The target was a Roadblock/LAMTOR2 domain-containing protein from Caballeronia, possibly a single domain of the full protein. Its site spanned strands, a helix and neighboring loops, mixing nonpolar and charged side chains.

Target sequence: MTINSEVASEPQESPPESLRTLAAHLERALDAGRNVVLMRRDAESFSVCLGNPENEDDKLKSLGTLTASTVNEILESTRAGANRLSVGDEEYRFFRSFTQIDNVGAVVFAPA

Starting binder, an 80-residue minibinder: NEEEKKELEKKIYREVLFKVFDRLEKLSPEEIEKQKDEIYDDAIKELESRGVDSPIFKDQIKNPIRNAIQAIDKIIKANQ

The predicted pose of the binder on its target:
């Protein structure tokens, strides 16, 4: 049995892949003037969309999917309301909220 | 060149957006409602003073104000 008294250190202080993924989507949302919207697709995945769920005329645009594990990591690393998140050399500022779209729960990351 | 101009405007827009966020995250919902027109006007003035006159960016600068109100309003309702 090996006892490891030292925390394994990364060669650089790299952000988790989940946060790098969120940052990439936040960049797309900033460029489009939209929000990142996560909606559960099934037990193991979420759909990632761009849009403004408060505006019925603004159709959600699918960007792909994320695993539920990745989404859970994102939720554990962020808070409801105002967030400041450093990913690499970039700082992201956004509001996280929850809403419903056609009776489906949606987590909204609204960049600022 | 048009591509360079678009990149500069985008950079300026994001800098102004950060200043708006910094003001909003410190305010209560009541303070945001009282100050939202001033925050918006100050942001628009800064964009214009730095050469950004795009209707798209002027409309988009409303997003952080709207988003802060929505996020804070949901927190208040959860506490009631």
């Amino acid at each position: 049995m090996t006892i490891n008294s030292e925390v394994a250190s990364e060669p650089q202080e790299s952000p988790p892949e989940s946060l790098r993924t969120l940052a990439a989507h936040l960049e797309r949302a900033l460029d489009a003037g939209r929000n990142v919207v996560l909606m559960r697709r099934d037990a193991e995945s979420f759909s990632v969309c761009l849009g403004n769920p408060e505006n019925e005329d603004d159709k959600l645009k699918s960007l792909g999917t994320l695993t539920a594990s990745t989404v859970n990591e994102i939720l554990e690393s962020t808070r409801a309301g105002a967030n400041r998140l450093s990913v690499g050399d970039e700082e992201y500022r956004f509001f996280r909220s929850f809403t419903q779209i056609d009776n489906v729960g949606a987590v909204v990351f609204a960049p600022a | 060149n048009e591509e360079e101009k678009k990149e500069l405007e985008k950079k300026i827009y994001r800098e102004v957006l950060f200043k708006v966020f910094d003001r909003l995250e410190k305010l209560s919902p009541e303070e945001i409602e009282k100050q939202k027109d001033e925050i918006y006007d100050d942001a628009i003035k800064e964009l214009e003073s730095r050469g950004v006159d795009s209707p798209i960016f002027k409309d988009q600068i409303k997003n952080p104000i709207r988003n802060a109100i929505q996020a804070i309003d949901k927190i208040i309702k959860a506490n009631q």

Every structure and every effect on binding described here was computed from a predicted interface, and none was measured.

The binder met the site with its first and third helices. Each step changed the template, the best design so far, which was initially the starting binder.

The first step, D22K with Q70F, was predicted to bind much worse. Binder Asp22 had formed salt bridges with target Arg84 and Arg93, while binder Gln70 only grazed target Glu54. The variant could not be placed reliably, but lysine facing arginines would plausibly turn attraction into repulsion.

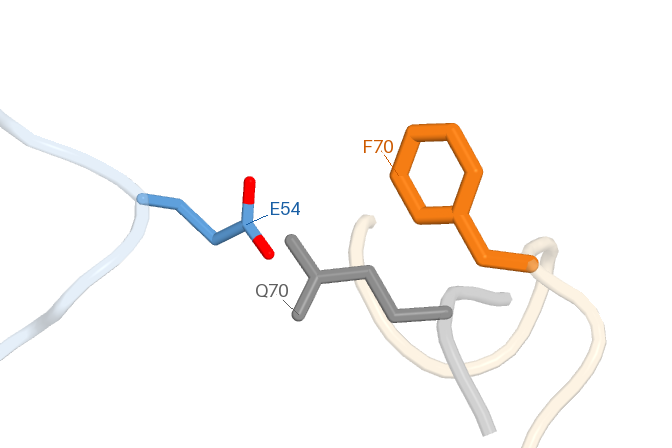
Q70F near target Glu54, overlaid on the template's pose, with the old side chain gray, the new one orange and target residues blue. The close-ups each come from a single predicted structure, whose polar contacts are dashed; the text goes by what most predictions agree on, which may be fewer bonds.

With L24E and E25K, the modelled interaction became much weaker. Binder Leu24 had lain at the edge of target Phe95, and binder Glu25 had paired with target Arg84. No dependable pose emerged; a charge beside the aromatic ring or a lysine beside the arginine could have been responsible.

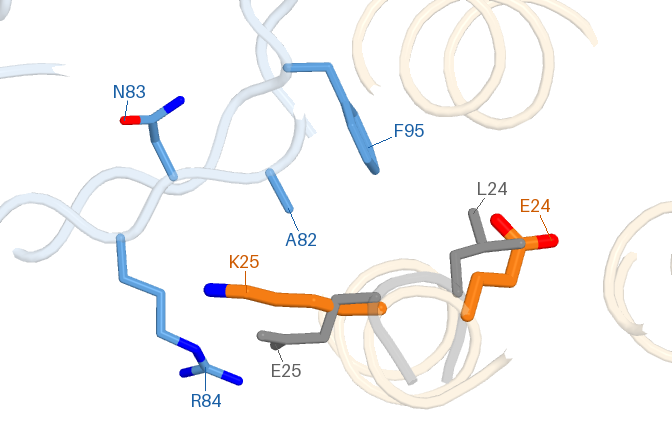
L24E and E25K overlaid on the template's pose, near target Ala82, Arg84 and Phe95.

F21Y with A68S was computed to be strongly unfavorable. Binder Phe21 had nestled among target Ala82, Arg84, Arg93, Phe94, Phe95 and Ala112, and binder Ala68 also rested on Phe95. The new pose was uncertain, but both changes added hydroxyls, which are costly to bury without hydrogen-bond partners.

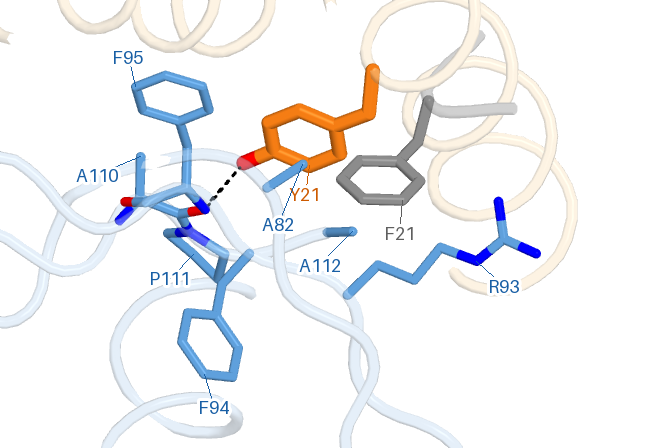
F21Y with target Arg93, Phe94, Phe95 and Ala112.

R14T and K74A together were predicted to bind far worse. Binder Arg14 had paired with target Glu27 and leaned on Leu30, while binder Lys74 brushed target Phe98 and Thr99. Both replacements gave up reach and positive charge, though the unresolved pose left the cause open.

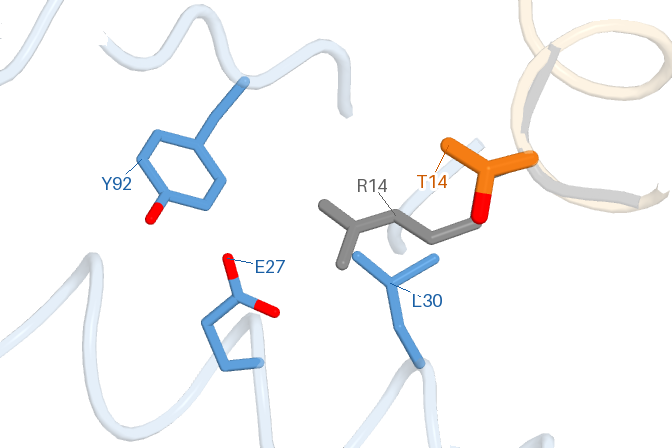
R14T overlaid on the template's pose, near target Glu27, Leu30 and Tyr92.

Pairing F21Y with Q70E also weakened the modelled interaction greatly, and gave no trustworthy pose. Tyrosine's recurrence suggested that the cluster around target Phe95 disfavored a hydroxyl. However, glutamate at binder position 70 could also have repelled nearby target Glu54.

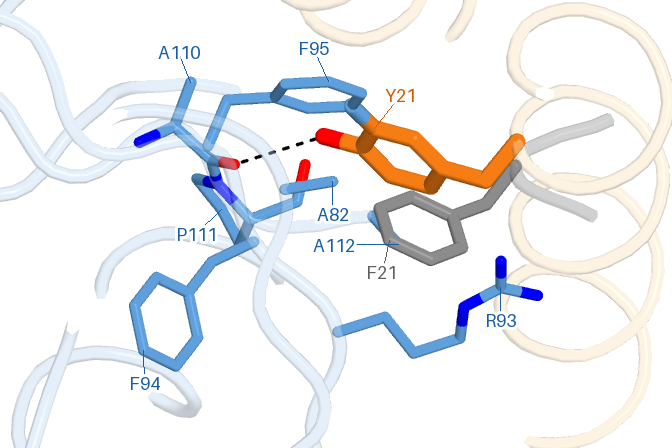
F21Y with target Ala82, Phe95, Pro111 and Ala112.

L17F with Q60K was predicted to bind worse. Binder Leu17 had sat against target Ala112, and binder Gln60 against target Gly33. Such small partners allow a close approach, so a bulky ring or a new charge may have fitted poorly, but the placement was too doubtful to tell.

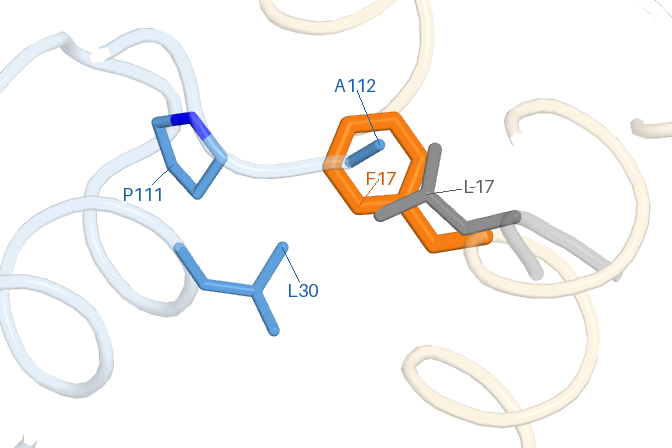
L17F with target Leu30, Pro111 and Ala112.

A68D with K74Y was computed to be highly unfavorable, leaving the pose undetermined. Aspartate put a charge where binder Ala68 had met target Phe95, an arrangement likely to cost it its surrounding water. Tyrosine meanwhile removed the positive charge near target Phe98 and Thr99.

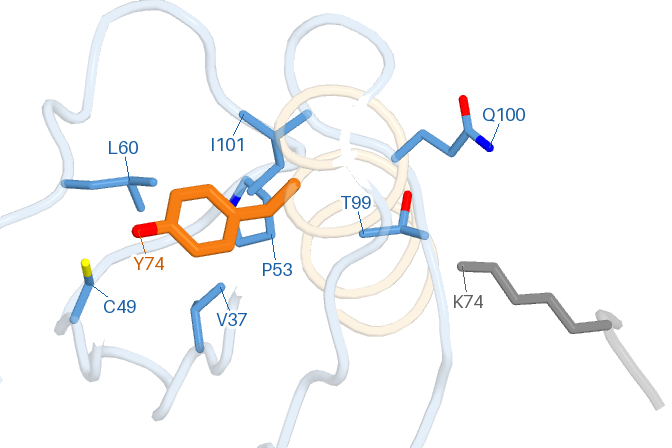
K74Y overlaid on the template's pose, near target Pro53, Thr99 and Ile101.

The modelled interaction grew much weaker with F21L and N67M. Leucine kept binder position 21 nonpolar but lacked the broad ring that had met target Phe94 and Phe95. Methionine replaced binder Asn67, which had lain against target Ala110, and removed its amide. Without a reliable pose, either loss remained a possible cause.

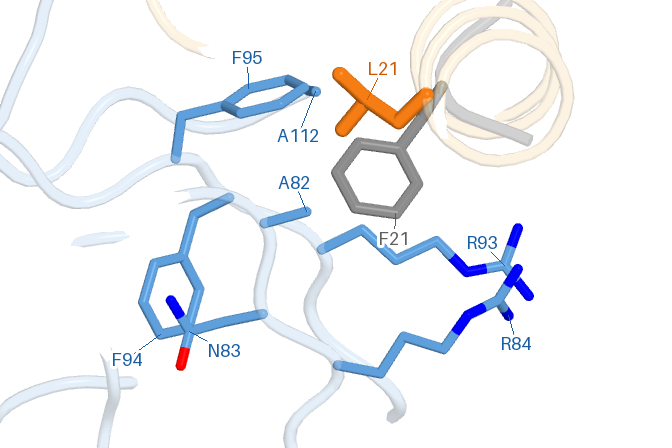
F21L overlaid on the template's pose, near target Arg93, Phe94 and Phe95.

L17F combined with D22V was predicted to bind worse. The larger ring again replaced the leucine beside target Ala112, and valine could not reproduce the salt bridges to target Arg84 and Arg93. The new contacts could not be established.

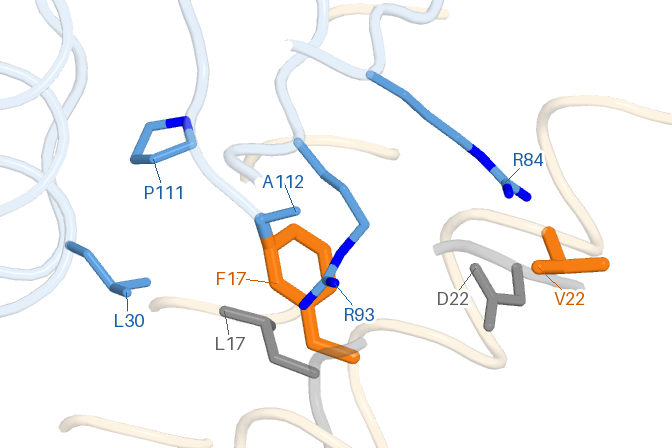
L17F and D22V with target Leu30, Arg84, Arg93 and Ala112.

L17I with E25I was computed to be unfavorable, and its placement was uncertain. Isoleucine altered the shape presented to target Ala112 and, at binder position 25, removed the charge paired with target Arg84. Its branching near the backbone also suits helices less well than leucine's shape does.

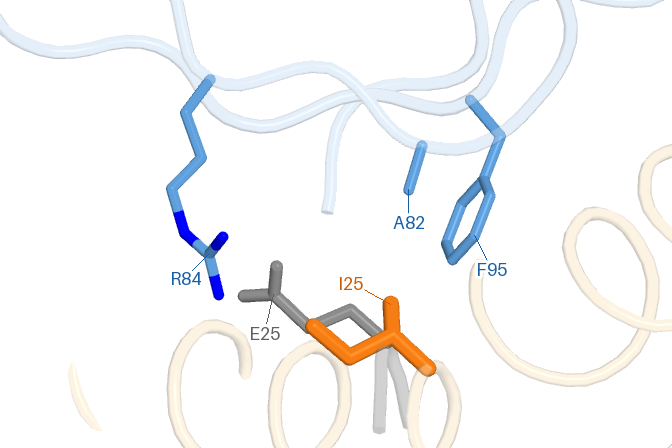
E25I with target Ala82, Arg84 and Phe95.

For E25F with P64E, predicted binding was much worse. Phenylalanine removed the acid facing target Arg84, while glutamate introduced one where binder Pro64 had touched target Ala112. Charge may have been misplaced at both positions, although no credible pose was available to show it.

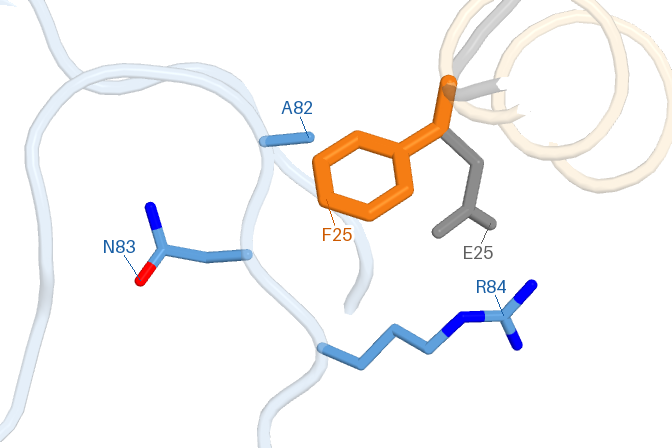
E25F overlaid on the template's pose, near target Ala82, Asn83 and Arg84.

F21L with D22S left the modelled interaction far weaker and the pose unsettled. The changes removed both the binder's ring beside target Phe95 and its neighboring acid facing target Arg84 and Arg93. Shorter or smaller side chains presumably served this patch poorly.

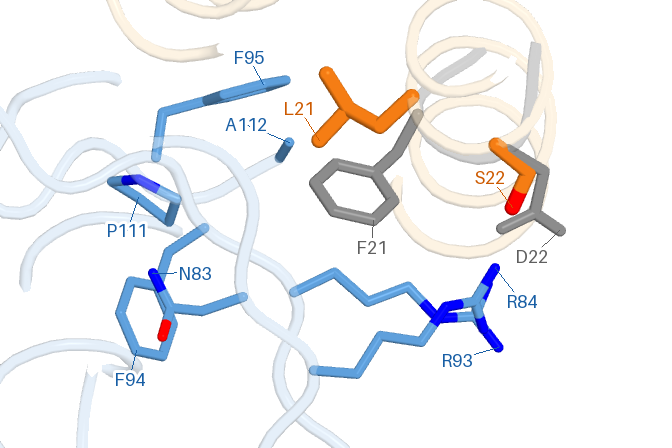
F21L and D22S overlaid on the template's pose, near target Arg84, Arg93 and Phe95.

Q60L with K74R was predicted to bind much better. Where binder Lys74 had made only glancing contact, arginine formed a salt bridge with target Glu54, hydrogen-bonded to Ser97 and lay against Ser97 and Thr99. Its broad guanidinium group can engage several partners at once, which probably helped. Binder Leu60 only skimmed target Asp31 and Gly33, and its contribution was not isolated.

Elsewhere, binder Phe18, Glu25 and Asn63 gained packing against target Ala112, Ala82 and Gly33, respectively. This variant became the template.

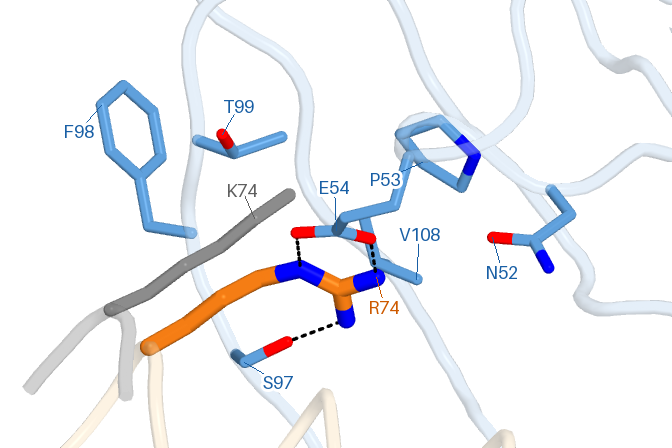
K74R with target Glu54, Ser97 and Thr99, the old binder overlaid on the new pose.

Adding K10R and P64S made the modelled interaction stronger. Binder Arg10 kept lysine's salt bridge with target Asp31. Binder Pro64 had rested on target Leu30 in this template, whereas serine only grazed Leu30 and Gly33. These contacts alone did not explain the gain, though replacing proline may have relaxed the helix.

Binder Tyr13 gained a hydrogen bond to the backbone of target Leu30, binder Phe18 gained a backbone hydrogen bond with target Arg93, and binder Leu60 settled against target Asp31. Binder Glu25 lost its salt bridge with target Arg84. Both changes were carried into the template.

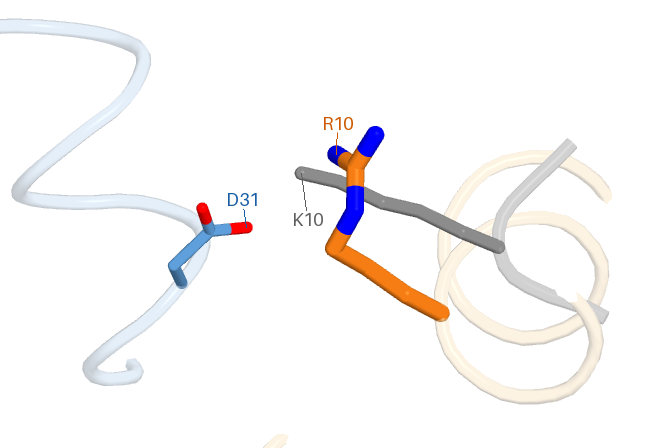
K10R with target Asp31.

R10N with R14M was computed to be strongly unfavorable. Binder Arg10 had paired with target Asp31, and binder Arg14 had lain against target Leu30. The pose was unreliable, but losing both positive charges near the target's acidic helix was a plausible cause.

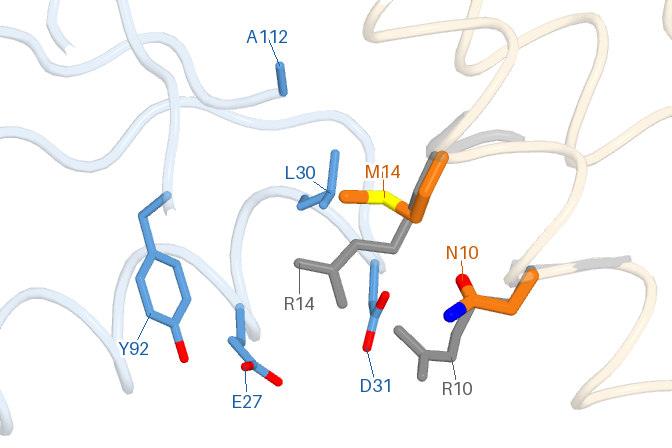
R10N and R14M overlaid on the template's pose, near target Glu27, Leu30 and Asp31.

R10Q with D22N was predicted to bind far worse. Binder Gln10 hardly reached target Asp31, and binder Asn22 merely brushed target Ala82, giving up the salt bridges to Arg84 and Arg93. Binder Arg74 gained packing on target Glu54, but the Phe18 backbone hydrogen bond, the Leu60 contact with Asp31 and binder Glu25's salt bridge with Arg93 disappeared. Since asparagine closely matches aspartate in size, the result suggested that charge mattered, though the two changes were not separated.

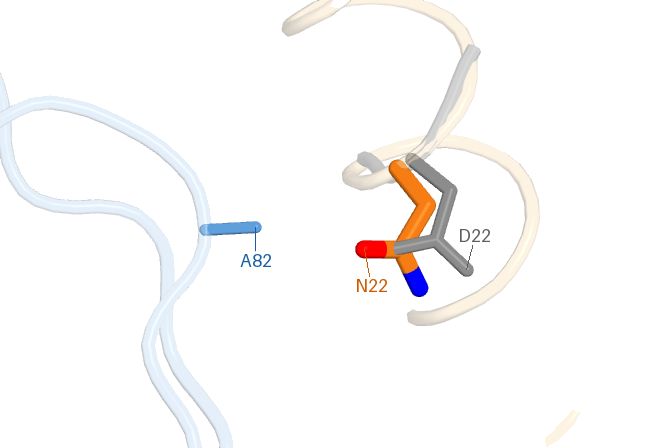
D22N with target Ala82, the old binder overlaid on the new pose.

The best design carried K10R, Q60L, P64S and K74R. It had a confidently modelled interface and was predicted to bind much better than the starting binder.

Final binder: NEEEKKELERKIYREVLFKVFDRLEKLSPEEIEKQKDEIYDDAIKELESRGVDSPIFKDLIKNSIRNAIQAIDRIIKANQ

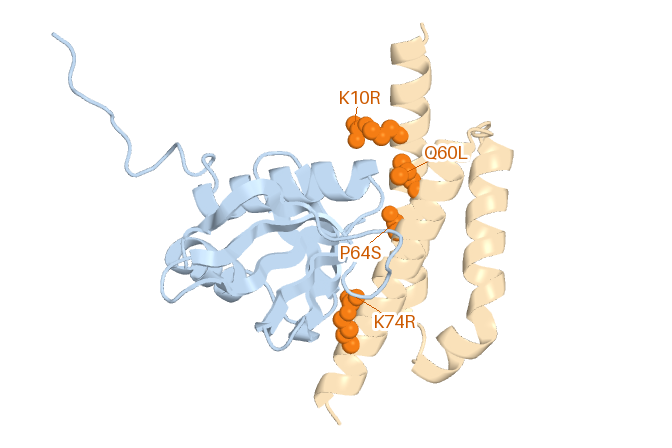
The whole final complex, with the target pale blue, the binder pale orange and side chains differing from the start as orange spheres.

Because changes always came in pairs, preferences at single positions remained inferences. The predictions favored a nonpolar center, with binder Phe21 against target Phe94 and Phe95, a small Ala68 and Ile72 on Phe95, and Leu17 and Phe18 on Ala112. Around it they favored complementary charge: acids at binder positions 22 and 25 toward the target's Arg84 and Arg93 patch, Arg10 toward Asp31, and Arg74 toward Glu54 and Ser97.

The favored design also kept binder Tyr13 and Arg14 on target Leu30, with leucine at position 60 and serine at 64 nearby. Binder Arg66, Asn67 and Gln70 supplied hydrogen bonds to the target loop bearing Asn52 and Asn55. The predictions argued against neutralizing or reversing the paired charges, replacing the ring at 21 with leucine or tyrosine, reshaping Leu17, and placing polar groups against target Phe95.